The target is a bacterial 2Fe-2S ferredoxin-type domain-containing protein.

Target sequence (residues cited without a prefix): MIKVTYRSADGAEQAVAVEPGMSVMEVAMLQNVDGIVAECGGGCSCATCHVFVDDQWYDSFDAPADEESSMLEFLDGVQPTSRLSCQLLLRPDHDGLSLRTPHTQG

Starting antibody Fv (heavy chain H:, light chain L:, each numbered sequentially): VH: EVQLVQSGAEVKKPGSSVKVSCKASGGSFSKSLISWVRQAPGQGLEWMGAIIPKYGTGNYAQKFQGRVTITADESTSTAYMELSSLRSEDTAVYYCARQEVTKTSLHYWGQGTLVTVSS VL: NFMLTQPHSVSESPGKTVTISCTRSSGNIGFYLVQWYQQRPGSAPTTVIYENDKLPSGVPDRFSGSIDSSSNSASLTISGLKTEDEADYYCQSSDSLGIYLVFGGGTKLTVL

Predicted starting complex, target first:
């Protein structure tokens, strides 16, 4: 089990305990995380899975593939730490991972 | 309303190439995902690949990797699919179809282009 | 990658209900949106269900879609069958980014 903390733009936090092997998006869907689930309408396949990975964790994930980088360019509020959460696979060394969700997805 | 109009039917020899065009009107071409789907006679729908016109990167089904090239021209709102090294098995109706990047549904379909590969 | 498996054909009488299944080979189907397309001979496909269970404008509400996570499948249900419903039906899903699409093999619906 690893602990993942999602922080919303308004400062609310939601910490969840999960097994490694799922993506950050899949965990958010299963745990009904605000700012991801409401925008995606229950689907994982949309570009509304935008998160900001805290600086200390950003390099713990593989660099975004060209497809992810292209999709990120469609989103509002992209920052250097922006990722699509469906591409962020959780490993055992991600225990304590912290991410932020944007005010608006899309 | 979104409309997709494809180039006309083609007859090709084995070993040659075909390039089918798909002109889009309505909606934002640069923010769309244009897919190419083919259907051989009596067969099912087969996704070939797609492009996001703004970024110009084609994405291809493994089966077609190396034979298909999908491109887009934003100035004319036109996507293209080129299939090389044609074989008789490539005889099919080729469709273009459009989705918004944030959605996976192919709501808008071209009329289809019959490509016949015969010796 | 993954596959979507559909029965090759189904048949049912007018006025009855038919269900067409679509089973995903890998990945939880509940994490990916499923579309259903109707295709009549000589025509391009048209959408009858999008995003698992939503109807486009003009599609009668006797068409419905559902997801069953326990069997990892989607279903298209058509009630009050009409002879005009006789067509080929395809399910479609995608990868997590929604770029790589996969179609099911298609189901021929015959209305007897």
């Amino acid at each position: 089990m690893i602990k993942v903390t999602y922080r919303s733009a308004d400062g609310a936090e939601q910490a969840v305990a999960v097994e490694p092997g799922m993506s950050v998006m899949e965990v958010a869907m299963l745990q009904n995380v605000d700012g991801i689930v409401a925008e995606c309408g229950g689907g994982c396949s949309c570009a509304t899975c935008h998160v900001f990975v805290d600086d200390q964790w950003y390099d713990s994930f593989d660099a975004p593939a060209d497809e992810e980088s292209s999709m990120l360019e469609f989103l509002d509020g992209v920052q250097p730490t922006s990722r699509l959460s469906c591409q962020l696979l959780l490993r055992p060394d991600h225990d304590g991972l912290s991410l932020r969700t944007p005010h608006t997805q899309g | 309303e979104v409309q997709l109009v494809q180039s006309g039917a083609e007859v090709k020899k084995p070993g040659s190439s075909v390039k089918v065009s798909c002109k889009a009107s309505g909606g934002s071409f640069s923010k769309s995902l244009i897919s190419w789907v083919r259907q051989a006679p009596g067969q099912g729908l087969e996704w070939m690949g797609a492009i996001i016109p703004k970024y110009g990167t084609g994405n291809y089904a493994q089966k077609f990797q190396g034979r298909v090239t999908i491109t887009a021209d934003e100035s004319t709102s036109t996507a293209y699919m080129e299939l090389s090294s044609l074989r008789s098995e490539d005889t099919a109706v080729y469709y273009c179809a459009r989705q918004e990047v944030t959605k996976t549904s192919l709501h808008y379909w071209g009329q289809g282009t019959l490509v016949t590969v015969s010796s | 990658n993954f596959m979507l498996t559909q029965p090759h054909s189904v048949s049912e009488s007018p006025g009855k209900t038919v269900t067409i299944s679509c089973t995903r080979s890998s990945g939880n189907i509940g994490f990916y949106l499923v579309q259903w397309y109707q295709q009549r001979p000589g025509s391009a496909p048209t959408t009858v269900i999008y995003e698992n269970d939503k109807l486009p404008s003009g599609v009668p509400d006797r068409f419905s879609g559902s997801i069953d996570s326990s069997s990892n499948s989607a279903s298209l249900t058509i009630s009050g069958l009409k002879t005009e419903d006789e067509a080929d039906y395809y399910c479609q899903s995608s990868d997590s980014l929604g770029i790589y699409l996969v179609f099911g093999g298609g189901t021929k619906l015959t209305v007897l």

All structures and binding effects below are model predictions, so experiments could tell a different story.

## Round 1: L:S96R

L:S96R is predicted to weaken binding. In the starting design, this CDR-L3 serine rests against target C86 and hydrogen bonds to Q87. Arginine may be too long for that spot, but the variant cannot be placed reliably on the target, so its contacts are unknown. The start remains the working design.

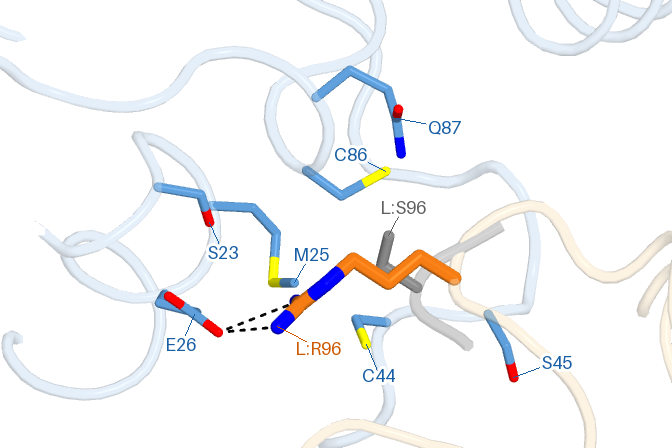
L:S96R, with the old side chain in gray, the new one in orange and target residues, including C44, C86 and Q87, in blue. Each close-up shows one of several predicted models, with close polar atoms joined by dashes; some don't hold up in repeat predictions, and the text doesn't count them.

## Round 2: L:F31Y/L:D95S/L:L97T

For L:F31Y/L:D95S/L:L97T, the predicted effect is negative. Beforehand, L:F31 lies against a target helix at E26, M29 and L30, L:D95 makes a backbone hydrogen bond to S45, and L:L97 meets E67 and Q87. Making two hydrophobic contact residues more polar could be costly. With no dependable model of the new complex and three edits at once, though, none can be singled out, and all are dropped.

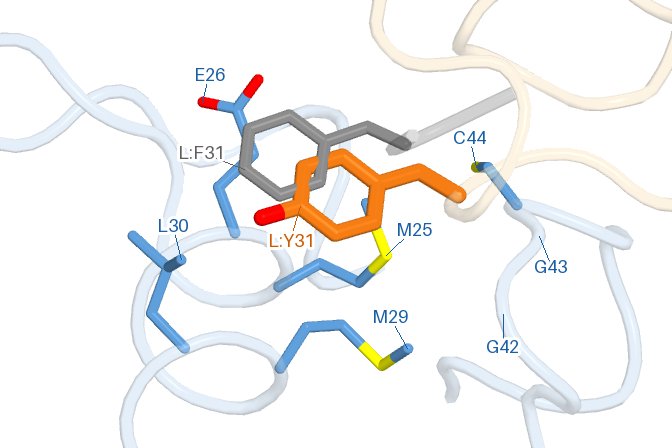
L:F31Y beside target E26, M29 and L30.

## Round 3: H:T102F

The H:T102F variant is predicted to bind more tightly. The CDR-H3 threonine only grazes target C46 and A47. Phenylalanine sits firmly against both and extends to M71, L75 and L84. The likely explanation is that the large nonpolar ring covers a hydrophobic patch that threonine is too short to reach. H:F102 joins the working design.

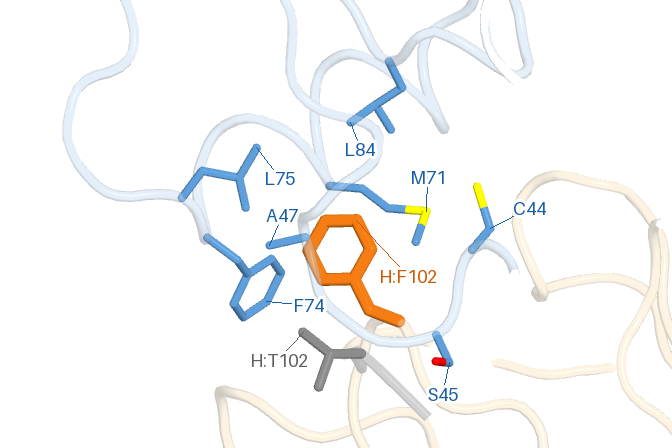
H:T102F with target A47, M71, L75 and L84.

## Round 4: H:V101F

With H:V101F, predicted affinity is lower. Valine already contacts target M71 and F74, and phenylalanine finds no additional partner. H:K103 gains a backbone-to-backbone hydrogen bond with S45, but H:F102 loses L84. Extra bulk here may shift CDR-H3 and unseat the neighboring ring, so the working design keeps valine.

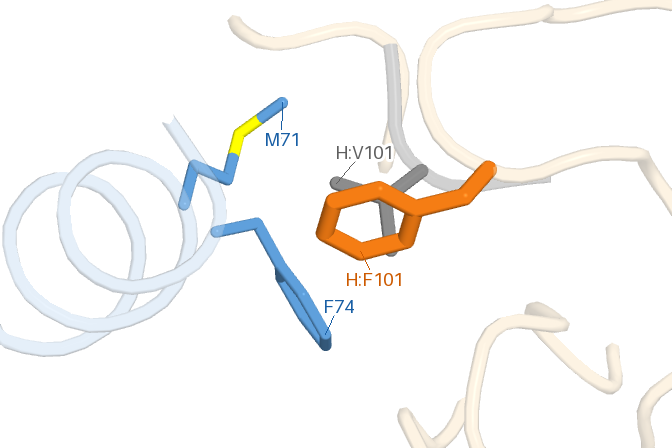
H:V101F next to target M71 and F74.

## Round 5: H:F102I/L:L33P/L:S96R

H:F102I/L:L33P/L:S96R is predicted to destabilize the complex severely, and is not kept. It replaces the ring on the hydrophobic patch, a CDR-L1 leucine touching target S45, and the serine bonded to Q87. No trustworthy arrangement emerges for the variant. L:S96R is already unfavorable alone, while isoleucine has less reach than phenylalanine and proline restricts the backbone, so all three could contribute.

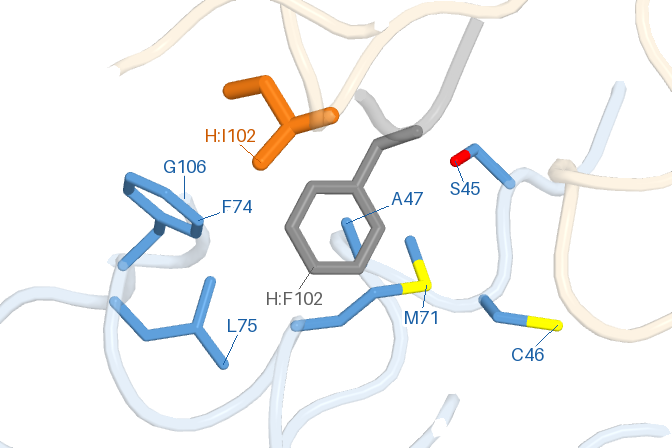
H:F102I with target A47, M71, F74 and L75.

## Round 6: L:N28Y/L:G30I/L:Y32F

The CDR-L1 edits L:N28Y/L:G30I/L:Y32F are predicted to strengthen binding. Neither L:N28 nor L:Y28 holds a lasting target contact. L:G30 brushes target M29, and isoleucine extends that light touch to L30 and G41. L:Y32F gives up a faint contact with E26, and elsewhere L:S96 loses its hydrogen bond to Q87. These contacts do not explain the gain, and no single edit can take the credit. All three enter the working design.

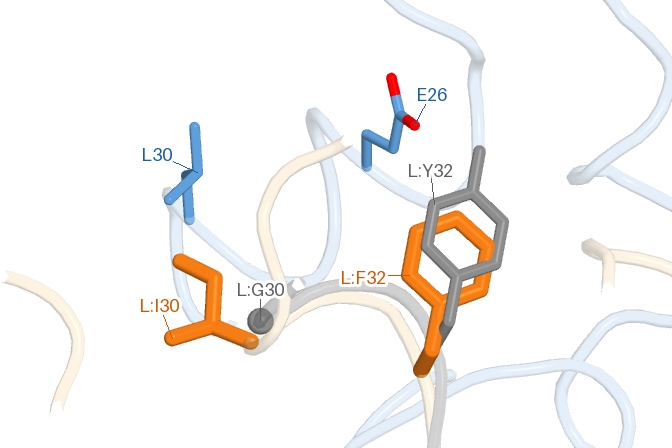
L:G30I and L:Y32F near target E26 and L30.

## Round 7: H:F102L

The predicted effect of H:F102L is negative. In the current working design, the ring contacts target C44, S45, M71, L75 and L84. Leucine keeps S45 and M71 and picks up A47, but lets go of C44, L75 and L84. Being hydrophobic is apparently not enough here, and size and shape probably matter too. Phenylalanine stays.

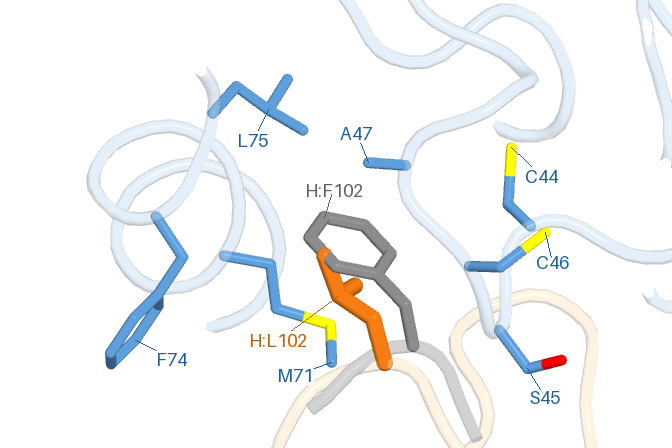
H:F102L among target C44, S45, A47, M71 and L75.

## Round 8: H:G58V

H:G58V is predicted to stabilize the complex. This CDR-H2 glycine has no persistent target contact, and valine only skims E67. The larger change is next door, where H:T57 now settles against D66 and E67 and hydrogen bonds to S70. In exchange, H:K31 loses its contact with F74 and H:Y55 its hydrogen bond to E73.

Valine allows fewer backbone conformations than glycine, so it may act indirectly, holding the loop in a shape that suits this target helix. The edit is carried forward.

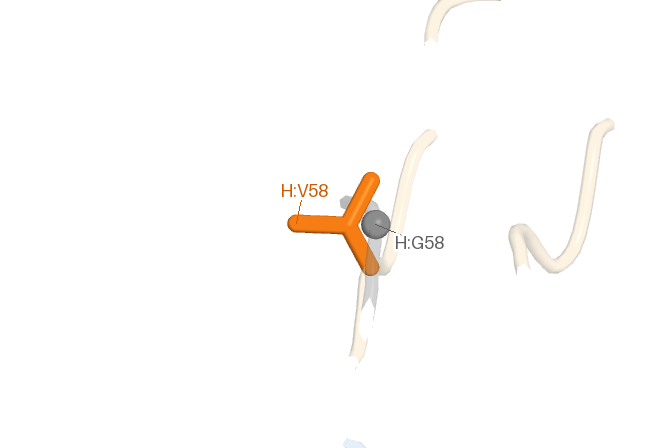
H:G58V, with no target residue close enough to be drawn.

## Round 9: H:F102V

Predicted affinity is far lower with H:F102V. Phenylalanine lies against target M71, L75 and L84, whereas the valine variant has no reliably modelled binding position. A short, branched side chain presumably cannot span the patch, which fits the earlier results for threonine and leucine. The working design is unchanged.

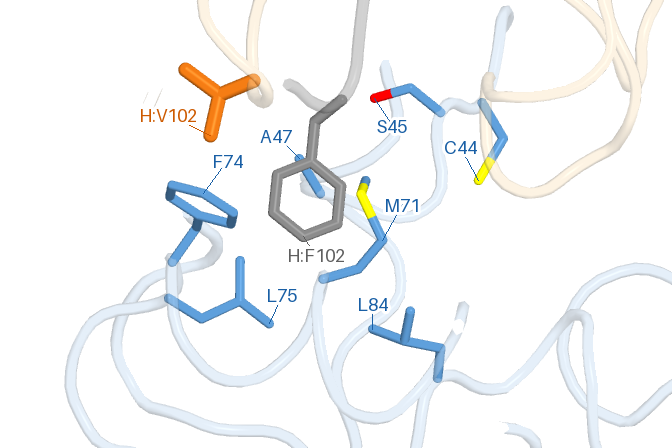
H:F102V facing target M71, L75 and L84.

## Round 10: H:Y55S/L:F31M/L:I99E

The H:Y55S/L:F31M/L:I99E variant is predicted to bind much more weakly and is set aside. In the working design, H:Y55 covers target S70, E73 and F74. L:F31 lies on E26, M29 and L30 and shares a backbone hydrogen bond with G43, while L:I99 touches E67 and M71.

The variant's placement is too uncertain to read contacts from. Removing two aromatic rings and putting a negative charge near E67 are all plausible costs, but their shares cannot be separated.

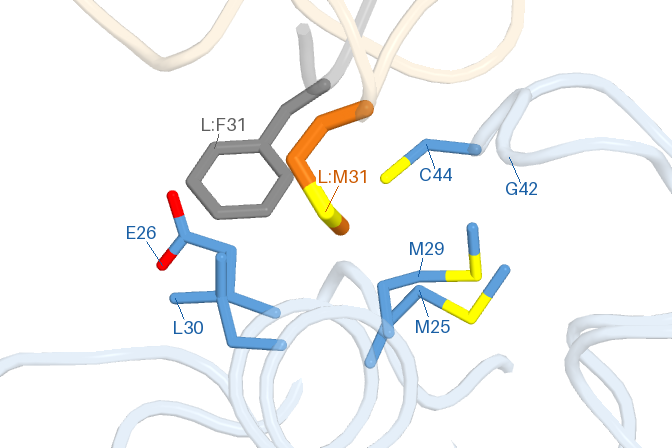
L:F31M alongside target E26, M29 and L30.

## Round 11: L:I99R

L:I99R is predicted to weaken binding sharply. Arginine contacts target E67 and M71 just as isoleucine does, while H:N59 gains packing against E67 and L:L33 loses G41. Those changes hardly account for so large a drop. Although arginine looks like a natural partner for E67, crowding a long, charged side chain against nonpolar M71 may cost more than that attraction returns. Isoleucine is retained.

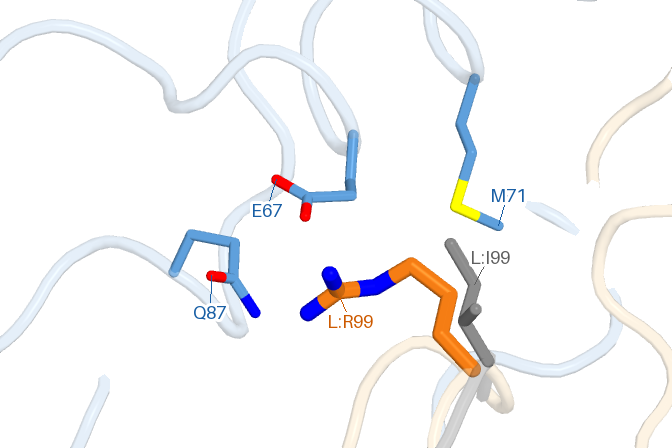
L:I99R with target E67, M71 and Q87.

## Round 12: L:I99V

With L:I99V, predicted affinity is essentially unchanged. Valine still reaches target E67 and M71, suggesting that a compact hydrophobic side chain is sufficient. L:L33 loses G41 here too, so that loss is unlikely to explain the arginine result. With nothing gained, the working design keeps L:I99.

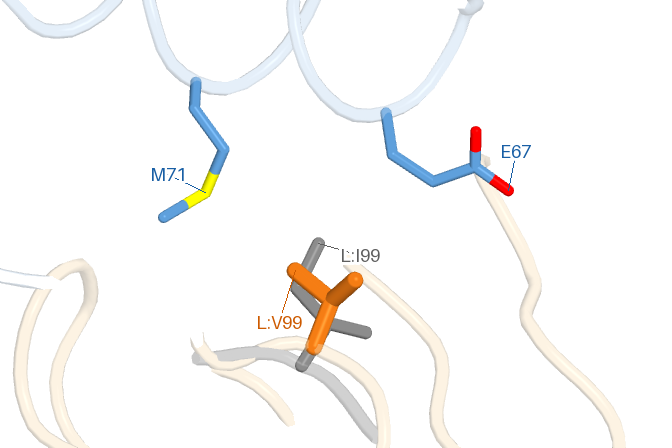
L:I99V beside target E67 and M71.

## Round 13: H:T57K/L:F32Y/L:L33N

For H:T57K/L:F32Y/L:L33N, the predicted effect is strongly negative. H:K57 stays against target D66 and E67 but loses threonine's contact and hydrogen bond with S70. L:F32Y trades glancing contacts with G41, G42 and G43 for equally faint ones with E26 and G43. L:L33N gives up packing on G41 and only brushes G42, G43 and S45, and L:L97 loses C44.

Looser contact on both chains may be responsible, though no edit is isolated. Placing lysine near two acidic residues does not rescue the set, which is discarded.

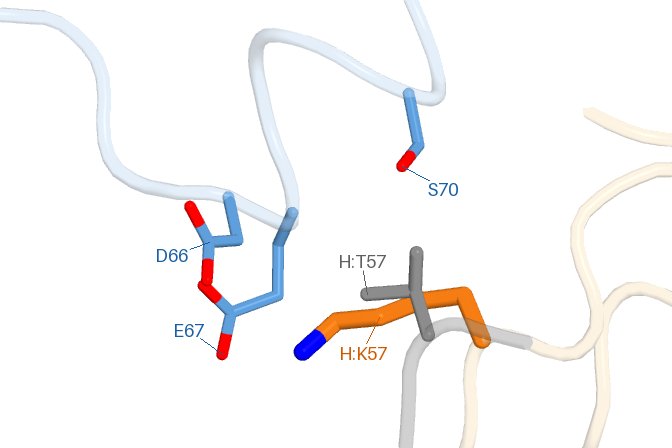
H:T57K near target D66, E67 and S70.

## Round 14: L:I30L

The predicted effect of L:I30L is about neutral. Isoleucine lightly touches target M29, L30 and G41, and leucine just as lightly touches M29 and G42. The position seems peripheral enough to accept either shape. L:I30 remains in the working design.

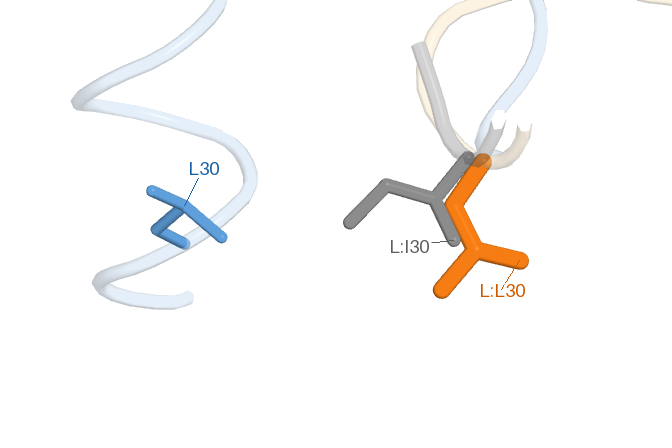
L:I30L next to target L30.

## Round 15: H:N59F

H:N59F is predicted to destabilize the complex. Asparagine hydrogen bonds to target E67, whereas phenylalanine can only lean on it. L:Y100 picks up a hydrogen bond to E67 and H:K31 regains F74, but CDR-H2 loses the contacts of H:K54 with F74, H:Y55 with S70 and H:T57 with D66. The ring may be nudging the loop out of its fit along the helix, so asparagine stays.

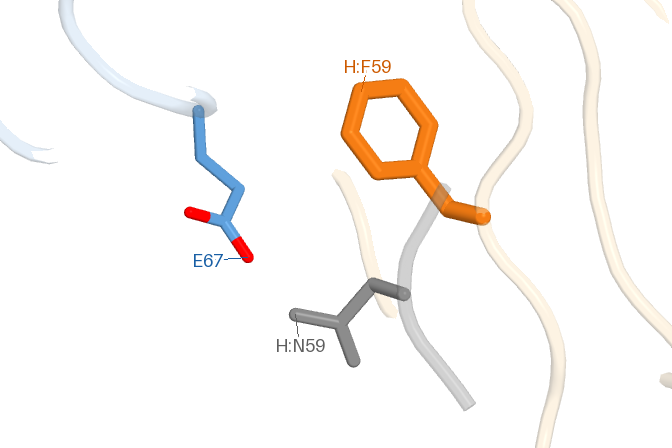
H:N59F beside target E67.

## Round 16: H:N59Y/H:F102L/H:K103H

With H:N59Y/H:F102L/H:K103H, the antibody is predicted to bind far more weakly. H:Y59 replaces the hydrogen bond to target E67 with packing. As in round 15, L:Y100 bonds to E67 and the same CDR-H2 contacts disappear. H:L102 touches A47, M71 and L75 but misses L84, and H:K103H removes a slight contact with S45. The set probably combines two problems seen separately, a ring at heavy position 59 and a smaller residue at 102, while histidine's part is unknown. None is kept.

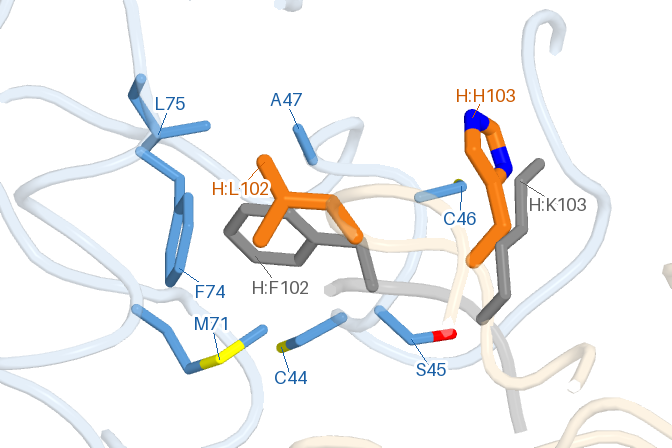
H:F102L and H:K103H with target S45, A47, M71 and L75.

## The resulting design and what the target wants

The best design in the series is the working design from round 8, which carries H:G58V/H:T102F/L:N28Y/L:G30I/L:Y32F. Its predicted affinity is much higher than that of the start, and its interface is modelled with confidence.

Final sequence: VH: EVQLVQSGAEVKKPGSSVKVSCKASGGSFSKSLISWVRQAPGQGLEWMGAIIPKYGTVNYAQKFQGRVTITADESTSTAYMELSSLRSEDTAVYYCARQEVFKTSLHYWGQGTLVTVSS VL: NFMLTQPHSVSESPGKTVTISCTRSSGYIIFFLVQWYQQRPGSAPTTVIYENDKLPSGVPDRFSGSIDSSSNSASLTISGLKTEDEADYYCQSSDSLGIYLVFGGGTKLTVL

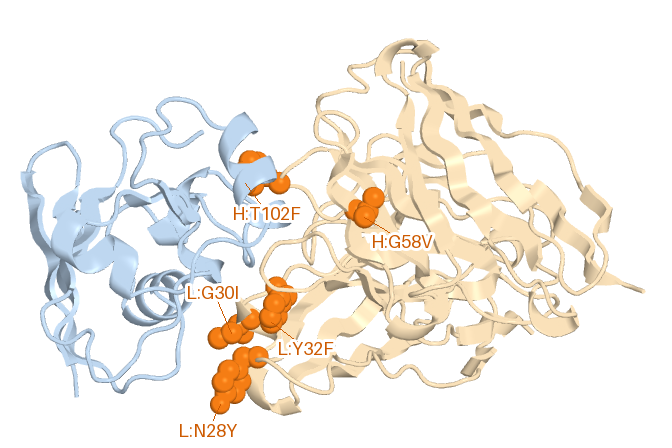
The whole final complex, with the target in pale blue, the binder in pale orange and side chains that differ from the start as orange spheres.

The predictions most clearly favor a large aromatic side chain at heavy position 102, where phenylalanine covers target M71, L75 and L84. Threonine and leucine do less well, and valine much less. Nearby, they favor compact hydrophobic residues: H:V101 against M71 and F74, and isoleucine or valine at light position 99 against E67 and M71.

Along the target's helical stretch from D66 to F74, the preferred CDR-H2 combines packing with small hydrogen-bonding residues. H:I52, H:K54 and H:Y55 gather around F74, H:T57 bonds to S70, and H:N59 bonds to E67, with H:V58 possibly shaping the loop. On the light chain, the favored design keeps L:F31 on E26, M29 and L30, L:L97 on C44, E67, E68 and Q87, and a small L:S96, which in the final model bonds to Q87 and the C44 backbone. The three retained CDR-L1 edits are supported only as a group, and H:Y55, L:F31, L:L33 and L:L97 are never varied alone, so their individual requirements are less certain.

The predictions argue against shrinking H:F102, adding rings at heavy positions 59 or 101, and placing arginine at light positions 96 or 99. Even beside the acidic D66 and E67, they favor a close fit over an added positive charge.